The starting design was a nanobody (VHH) seated against a mostly helical surface of a bacterial ParB/Spo0J HTH domain-containing protein.

Target sequence: MAADFPRDLAEKIEAQKISYGAALSLRFLDETGREAACAFLEELRPSSSLMKEFAQHMVDISKKDGITAGEIIDGLKDITRARSSRKIKTEKVRHALRVRRFPLLTEKENELKDAVKKLSLSQNLSLNYPENMEGKKVSLVIRFKNIAELQKSLDEIKKKSDQLDEFLEIL

Starting nanobody: EVQLVESGGGLVQPGGSLTLSCAASGFTFSTSLMAWYRQAPGKKRELVAVIYSAGSTKYMDSVKGRFTISRDNAKNSVYLQMNSLRAEDTAVYYCAANQIGSIARSWGQGTLVTVSS

In silico complex, binder last:
Amino acid sequence: MAADFPRDLAEKIEAQKISYGAALSLRFLDETGREAACAFLEELRPSSSLMKEFAQHMVDISKKDGITAGEIIDGLKDITRARSSRKIKTEKVRHALRVRRFPLLTEKENELKDAVKKLSLSQNLSLNYPENMEGKKVSLVIRFKNIAELQKSLDEIKKKSDQLDEFLEIL
Amino acid sequence: EVQLVESGGGLVQPGGSLTLSCAASGFTFSTSLMAWYRQAPGKKRELVAVIYSAGSTKYMDSVKGRFTISRDNAKNSVYLQMNSLRAEDTAVYYCAANQIGSIARSWGQGTLVTVSS
């Protein structure tokens, strides 16, 4: 396992500074790019899942755009140097990388987000659609404590069926 | 500071062709993702085509095979070749730029394309 990584990555995995999942992507960068990417991820300290995602984004953007990981990270400096919380920085970094890597997908996600707002669903209803548009199934969750609440929610869904159909057409 | 200037719009017959151009200044063009959007009357603006800084491209389904996006980094320009035009392609076409790390896009003023007999 560690023998499949450059020594700099193997050391970071052993020190639990870089997740194994992130290293699987970062090994495709040159030494300078790995150094920049690791320093960035160690400072931001995203979740293990997001660390893997960010590594995948940086490698793919670097390959598709012919730019270095250092150049990508330099472009994120207005976000990372801001006086906002680490959570807010992480969300903005994720958005910036996703917009660059998947511009068509992120445009469609914005359309879906706006369509959900237009539905104006009651607070006990939630509509969940697939992340990264992997699949076309949506989930509708109804929270209720009695049959009257359930029936009101079912009536609302029936009345908004045309708007829901419009939402599904975006998918 | 950032400027995107579209040109090449006009009136064209169904089945015809048209080339749109976008001249860019005030930012680092060679590392920017460039795109064409369009907005038909009464409709939302939609993404038509994207070209990455190294030249790979993506298209909306309805224009695949008919439209070609290209860029010339030496001239700081992006182009949209539109072939086999249809009435539903009638729209104002906008050039857009996205710099690495920017959430906001920079936009041009748009150029009108009308496909009509």
């Amino acid at each position: 396992m560690a023998a499949d990584f450059p020594r700099d990555l193997a050391e970071k995995i052993e020190a639990q500074k870089i997740s194994y999942g992130a290293a699987l992507s970062l090994r495709f960068l040159d030494e300078t790019g790995r150094e920049a990417a690791c320093a960035f991820l160690e400072e931001l300290r995203p979740s293990s899942s997001l660390m893997k995602e960010f590594a995948q984004h940086m490698v793919d953007i670097s390959k598709k755009d012919g730019i270095t990981a250092g150049e990508i990270i330099d472009g994120l400096k207005d976000i990372t140097r801001a006086r906002s919380s680490r959570k807010i920085k992480t969300e903005k970094v994720r958005h910036a990388l996703r917009v660059r890597r998947f511009p068509l997908l992120t445009e469609k996600e914005n359309e879906l987000k706006d369509a959900v707002k237009k539905l104006s669903l009651s607070q006990n209803l939630s509509l969940n659609y697939p992340e990264n548009m992997e699949g076309k199934k949506v989930s509708l969750v109804i929270r209720f404590k009695n049959i009257a609440e359930l029936q009101k929610s079912l009536d609302e869904i029936k009345k908004k069926s045309d708007q829901l159909d419009e939402f599904l057409e975006i998918l | 500071e950032v400027q995107l200037v579209e040109s090449g719009g006009g009136l064209v017959q169904p089945g015809g062709s048209l080339t749109l151009s976008c001249a860019a200044s005030g930012f680092t063009f060679s590392t920017s993702l460039m795109a064409w959007y369009r907005q038909a009357p009464g409709k939302k603006r939609e993404l038509v085509a994207v070209i990455y800084s190294a030249g790979s491209t993506k298209y909306m389904d309805s224009v695949k095979g008919r439209f070609t996006i290209s860029r010339d980094n030496a001239k700081n320009s992006v182009y949209l070749q539109m072939n086999s035009l249809r009435a539903e392609d009638t729209a104002v076409y906008y050039c857009a730029a996205n710099q690495i790390g920017s959430i906001a896009r920079s936009w041009g003023q748009g150029t009108l394309v009308t496909v009509s007999s």

Every structure and outcome here came from computational prediction, not from an assay. Residues are numbered sequentially along each chain, not by an antibody scheme.

All three binding loops reached the target. In CDR1, the backbone of Thr31 hydrogen-bonded to target Arg100, and Leu33 rested on target Arg100 and Pro103. In CDR2, Tyr52, Ser53 and Ala54 gathered around target Asp65, while Val50 met target Pro103. CDR3 set Ile100 against a largely nonpolar patch, laid Ile103 on target His95 and paired Arg105 with target Glu107. The framework residues Tyr37 and Leu47 also contacted that glutamate.

Each variant was compared with the baseline, the best design up to that point.

## Variant 1: T31S and I100V

Together, T31S and I100V were predicted to weaken binding. Binder Thr31 had bonded to target Arg100 through its backbone, and binder Ile100 had packed against target Ile67, Ile72, Gly75 and Arg100. The variant had no reliable pose from which to read new contacts. Each swap removed a carbon and may have loosened the fit, but their effects could not be separated.

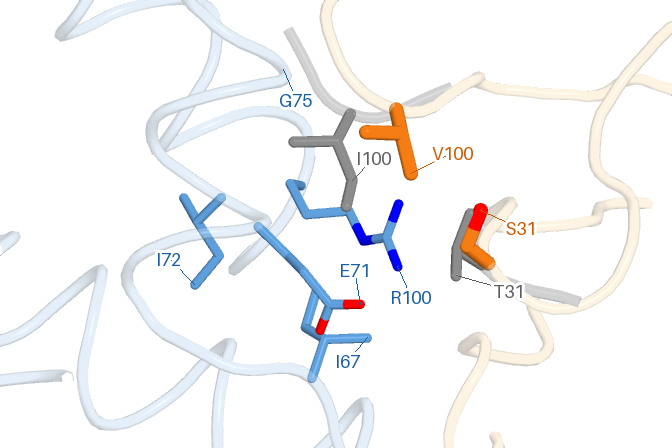
T31S and I100V laid onto the baseline pose, with old side chains in gray, new ones in orange and target Ile67, Glu71, Ile72, Gly75 and Arg100 in blue. Only one of the repeated predictions is pictured each time, with dashes for its possible hydrogen bonds; the discussion ignores those that don't recur across predictions.

## Variant 2: S53D

With S53D in CDR2, predicted affinity fell sharply. Binder Ser53 had hydrogen-bonded to both the side chain and the backbone of target Asp65, whereas the variant could not be placed with confidence. Aspartate lacks serine's donor hydroxyl and brings a negative charge, so it probably replaced an attraction with a repulsion.

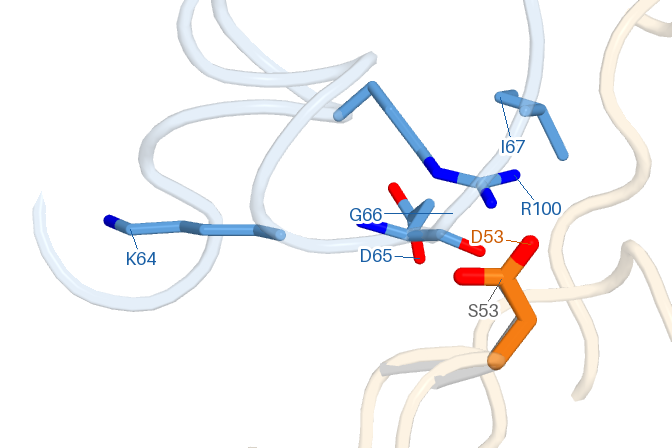
S53D laid onto the baseline pose, beside target Lys64, Asp65 and Gly66.

## Variant 3: Y52P

The neighboring swap Y52P ranked worse. The binder's tyrosine had lain against target Asp65 and Pro103 and hydrogen-bonded to the backbone of target Arg101. No dependable pose emerged with proline, which has neither an aromatic ring nor a hydroxyl and may also have distorted CDR2.

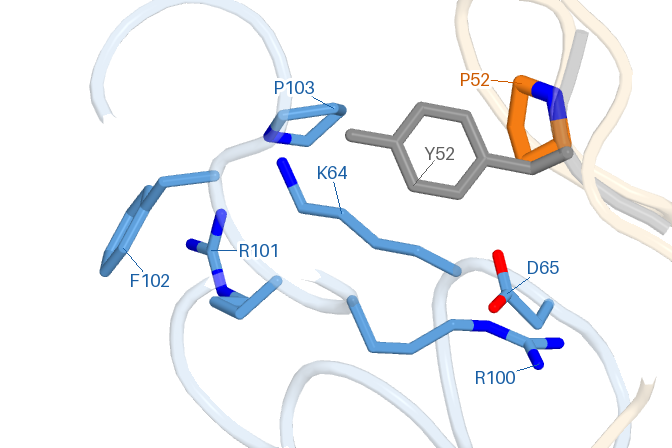
Y52P with target Asp65, Arg101, Pro103 and their neighbors.

## Variant 4: N98D

N98D, in CDR3, was expected to reduce affinity. Binder Asn98 had only grazed target Val99 and Arg100, and the new complex was too uncertain to interpret. An acid near an arginine might seem attractive, but the cost of partly shielding a charge from water may have outweighed any attraction.

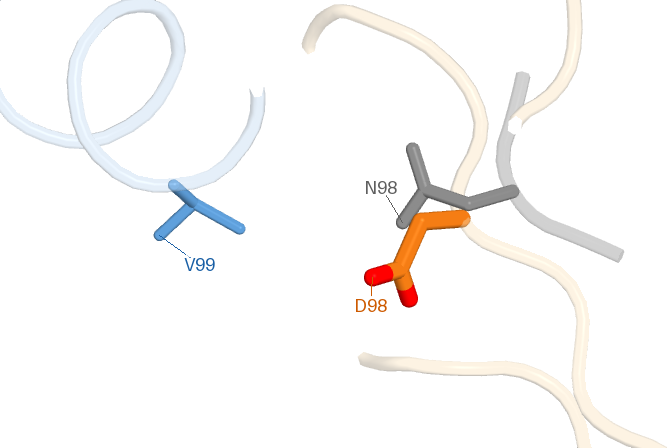
N98D beside target Val99.

## Variant 5: I103W

Enlarging a CDR3 side chain through I103W was predicted to diminish binding. Binder Ile103 had rested on target His95, but the tryptophan variant found no convincing placement. Its broad, rigid ring may have been too large for that spot on the helix.

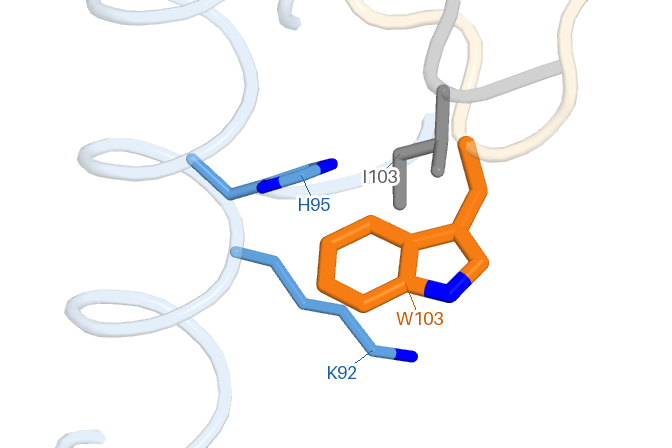
I103W near target Lys92 and His95.

## Variant 6: I100R

Predicted affinity fell with I100R. The binder's isoleucine had covered the patch formed by target Ile67, Ile72 and Gly75, next to target Arg100. The new pose was unreliable, but a long, positively charged side chain seemed a poor match for a greasy surface bordered by another positive charge.

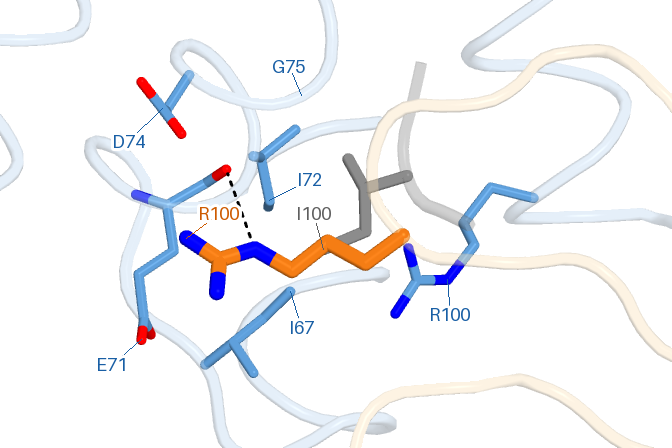
I100R among target Ile67, Ile72, Gly75 and Arg100.

## Variant 7: Y59F

Y59F left predicted affinity essentially unchanged and was not kept. Tyrosine and phenylalanine at this CDR2 position both just brushed target Leu104, suggesting that the hydroxyl contributed little to the interface.

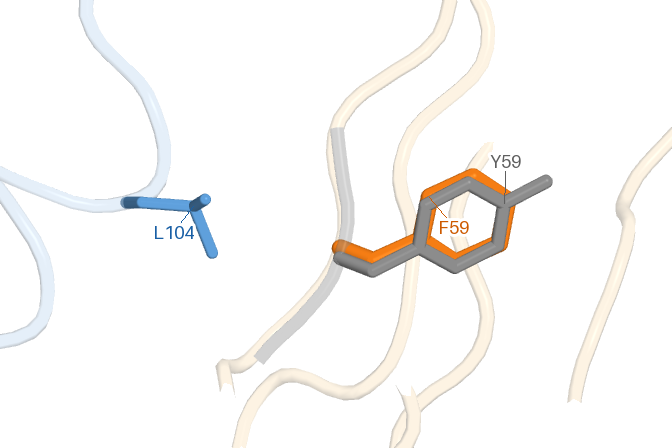
Y59F beside target Leu104.

## Variant 8: G101W

The CDR3 swap G101W was predicted to weaken binding. Binder Gly101 had lightly touched target Gly75, Leu76, Ile79 and Ala96, and with tryptophan the pose became uncertain. Light contact need not mean spare room: glycine, having no side chain, may have been what let the loop approach these helices.

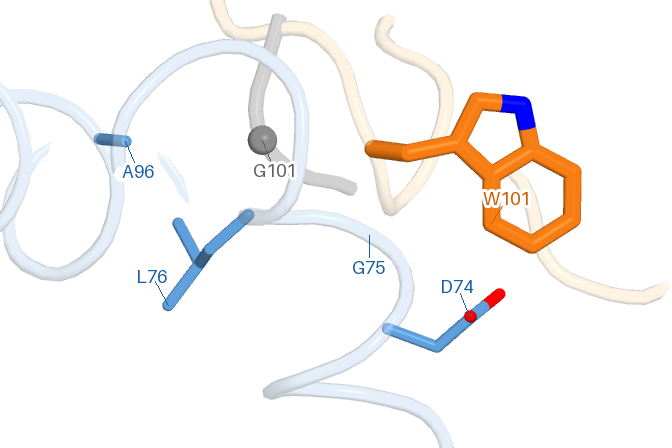
G101W laid onto the baseline pose, near target Asp74, Gly75, Leu76 and Ala96.

## Variant 9: S102E

S102E was predicted to strengthen binding, and this variant replaced the starting design as the baseline. Neither serine nor glutamate at this CDR3 position held a consistent contact with the target, so the contacts did not explain the gain. An effect on loop shape or overall charge was possible.

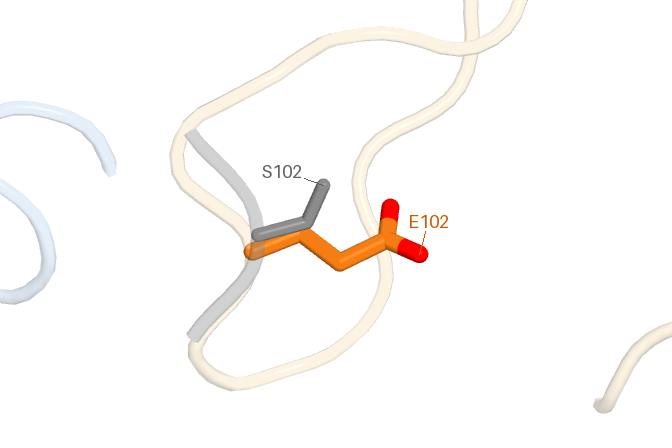
S102E, with no target residue close enough to be drawn.

## Variant 10: L33A

Shortening a CDR1 side chain with L33A was expected to reduce affinity greatly. In the baseline, binder Leu33 leaned on target Arg100, whose long carbon stem offers a nonpolar surface despite its charged tip. The alanine variant gave no trustworthy pose, perhaps because a methyl group could not fill the space left behind.

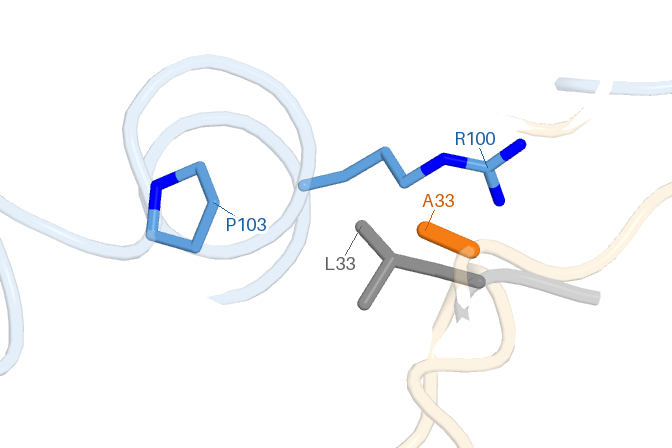
L33A facing target Arg100 and Pro103.

## Variant 11: Q99P

Q99P ranked worse than the baseline. Both glutamine and proline at this CDR3 position only skimmed target Arg100, and the differences appeared elsewhere. Binder Tyr37 lost its hydrogen bond and packing with target Glu107, binder Ile103 left target Ala96, and binder Lys58 came near the like-charged target Lys64. Proline's restricted backbone may have shifted how the whole nanobody sat.

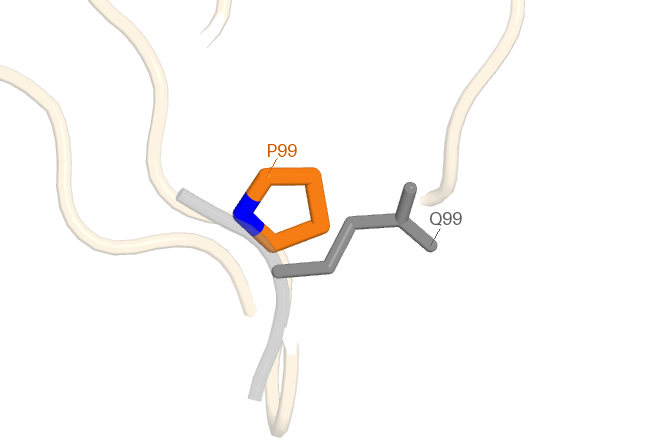
Q99P, with no target residue near enough to appear.

## Variant 12: K58R and N98L

Predicted affinity rose when K58R and N98L were made together, and both joined S102E in the baseline. Where binder Asn98 had made only glancing contact, Leu98 formed a hydrogen bond from its backbone to target Arg100. In CDR2, Arg58 gave up the lysine's packing on target Leu104 and sat near the positive target Lys64, while binder Ser53 gained packing against target Asp65.

The contacts made leucine look the likelier contributor, and a nonpolar preference there would fit the poorer result with N98D. However, neither swap was tested alone, so the credit belonged to the pair.

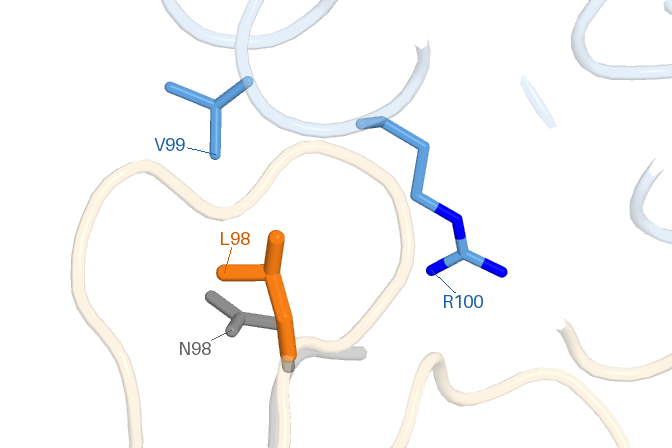
N98L beside target Val99 and Arg100.

## Variant 13: V50W

V50W was predicted to boost binding and was carried into the baseline. Valine at this CDR2 position had reached only target Pro103, whereas tryptophan spanned target Pro103 and Leu104. Binder Ile103 also gained packing on target Val99, and binder Arg105 added a hydrogen bond to the backbone of target Pro103 and packed against target Glu107.

Binder Lys44 no longer lay near the like-charged target Lys118. In exchange, binder Leu33 lost its packing on target Arg100, as did binder Leu47 on target Pro103. The broad ring probably covered this nonpolar stretch more fully, with the surrounding interface adjusting to it.

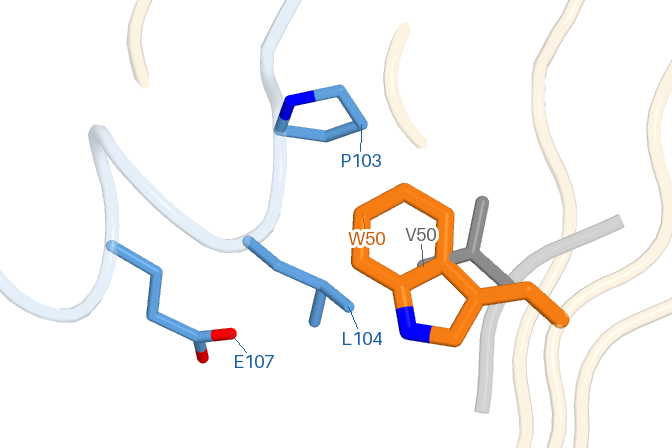
V50W with target Pro103, Leu104 and Glu107.

## Variant 14: I100P

I100P ranked far worse. Binder Ile100 had still been nestled against target Ile67, Ile72 and Gly75, and the proline variant could not be positioned reliably. Proline probably both shortened the side chain's reach and constrained CDR3. Alongside the arginine variant and the paired valine swap, this suggested that the patch suited a nonpolar side chain of isoleucine's size.

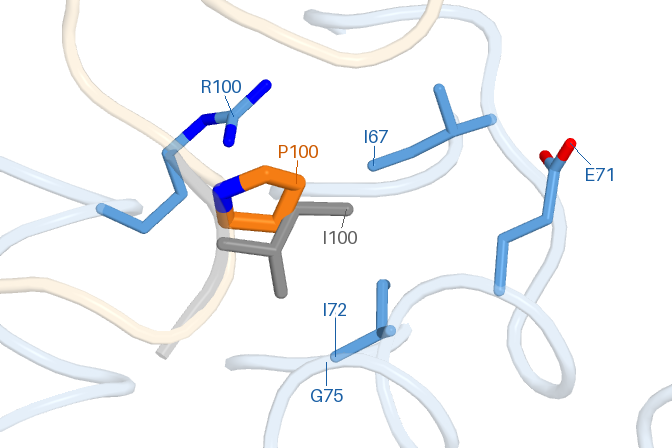
I100P laid onto the baseline pose, near target Ile67, Ile72 and Gly75.

## Variant 15: S32G and S56D

Combining S32G in CDR1 with S56D in CDR2 was predicted to diminish binding. Binder Gly32 kept the serine's faint contact with target Arg100, while binder Asp56 lost a similarly faint one with target Lys64. Farther off, binder Trp50 stopped packing on target Pro103, and binder Arg105 on target Glu107. Added flexibility or the new charge could have unsettled the fit, but neither swap could be singled out.

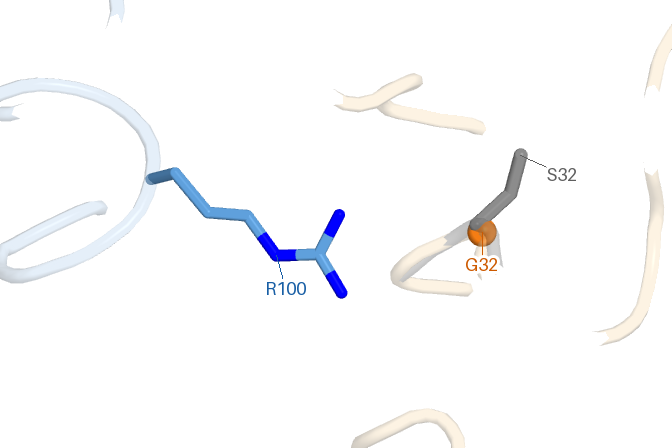
S32G beside target Arg100.

## Variant 16: G101Y

With G101Y, predicted affinity fell steeply. Binder Gly101 had again lain lightly against target Gly75, Leu76, Ile79 and Ala96, and the variant had no well-defined pose. Tyrosine and tryptophan were tried on different baselines, but both results suggested too little room for an aromatic ring.

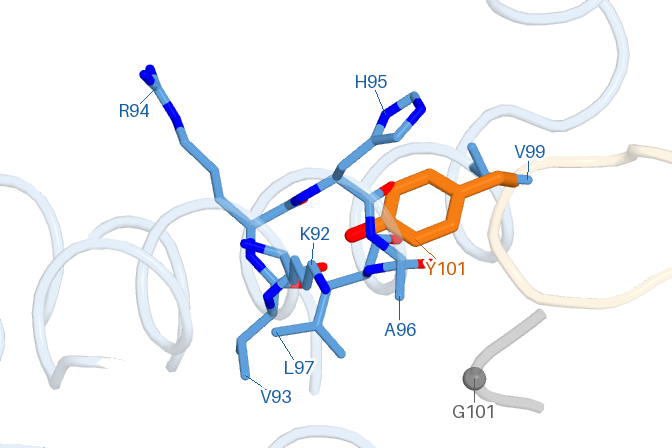
G101Y laid onto the baseline pose, near target Lys92, His95, Ala96 and Val99.

## Variant 17: R105L

The CDR3 swap R105L was predicted to weaken binding severely. Binder Arg105 had formed a salt bridge with target Glu107, packed against it and hydrogen-bonded to the backbone of target Pro103. Leucine made no lasting target contact, and binder Leu47 also lost its packing on target Leu104. A shorter, uncharged side chain apparently could not secure this end of the interface.

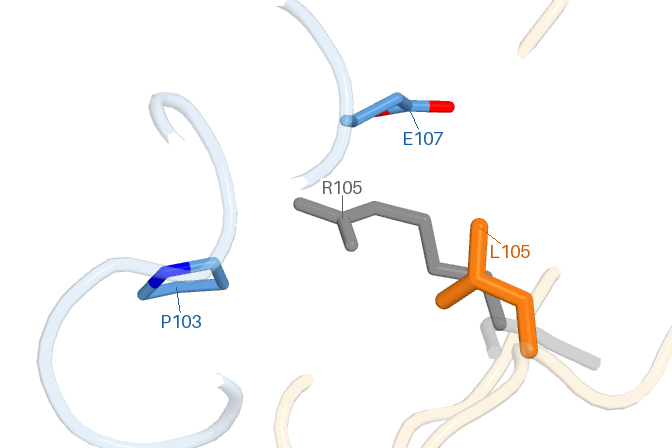
R105L with target Pro103 and Glu107.

## The best design and what the target favored

Variant 13, carrying V50W, K58R, N98L and S102E, was the best overall. It ranked far better than the start, and its interface was predicted with confidence.

Final nanobody: EVQLVESGGGLVQPGGSLTLSCAASGFTFSTSLMAWYRQAPGKKRELVAWIYSAGSTRYMDSVKGRFTISRDNAKNSVYLQMNSLRAEDTAVYYCAALQIGEIARSWGQGTLVTVSS

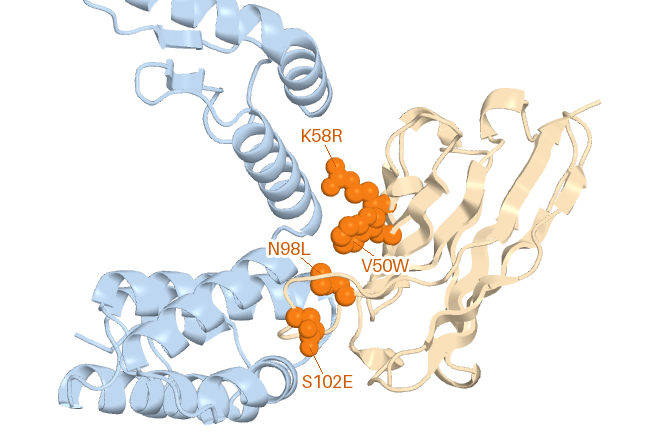
The whole final complex, with the target in pale blue, the binder in pale orange and side chains that differ from the start as orange spheres.

The predictions favored polar anchors at the target's acidic residues. Target Asp65 was best served by a small hydrogen-bond donor, binder Ser53, supported by packing from Tyr52 and a backbone bond from Ala54. Target Glu107 favored the long, positive side chain of binder Arg105, with Tyr37 hydrogen-bonding alongside.

Elsewhere, the predictions favored nonpolar side chains sized to each patch. Binder Trp50, Leu33 and Leu47 covered target Pro103 and Leu104, and binder Ile100 fitted target Ile67, Ile72 and Gly75. Binder Ile103 lay on target His95 and shared target Val99 with binder Leu98. Glutamate at binder position 102 was also preferred, though no contact explained why.

On the binder, the predictions argued against aspartate at 53 or 98, aromatic bulk at 101 or 103, arginine at 100, and proline at 52, 99 or 100. They also strongly disfavored trimming Leu33 to alanine or trading the charge and reach of Arg105 for leucine.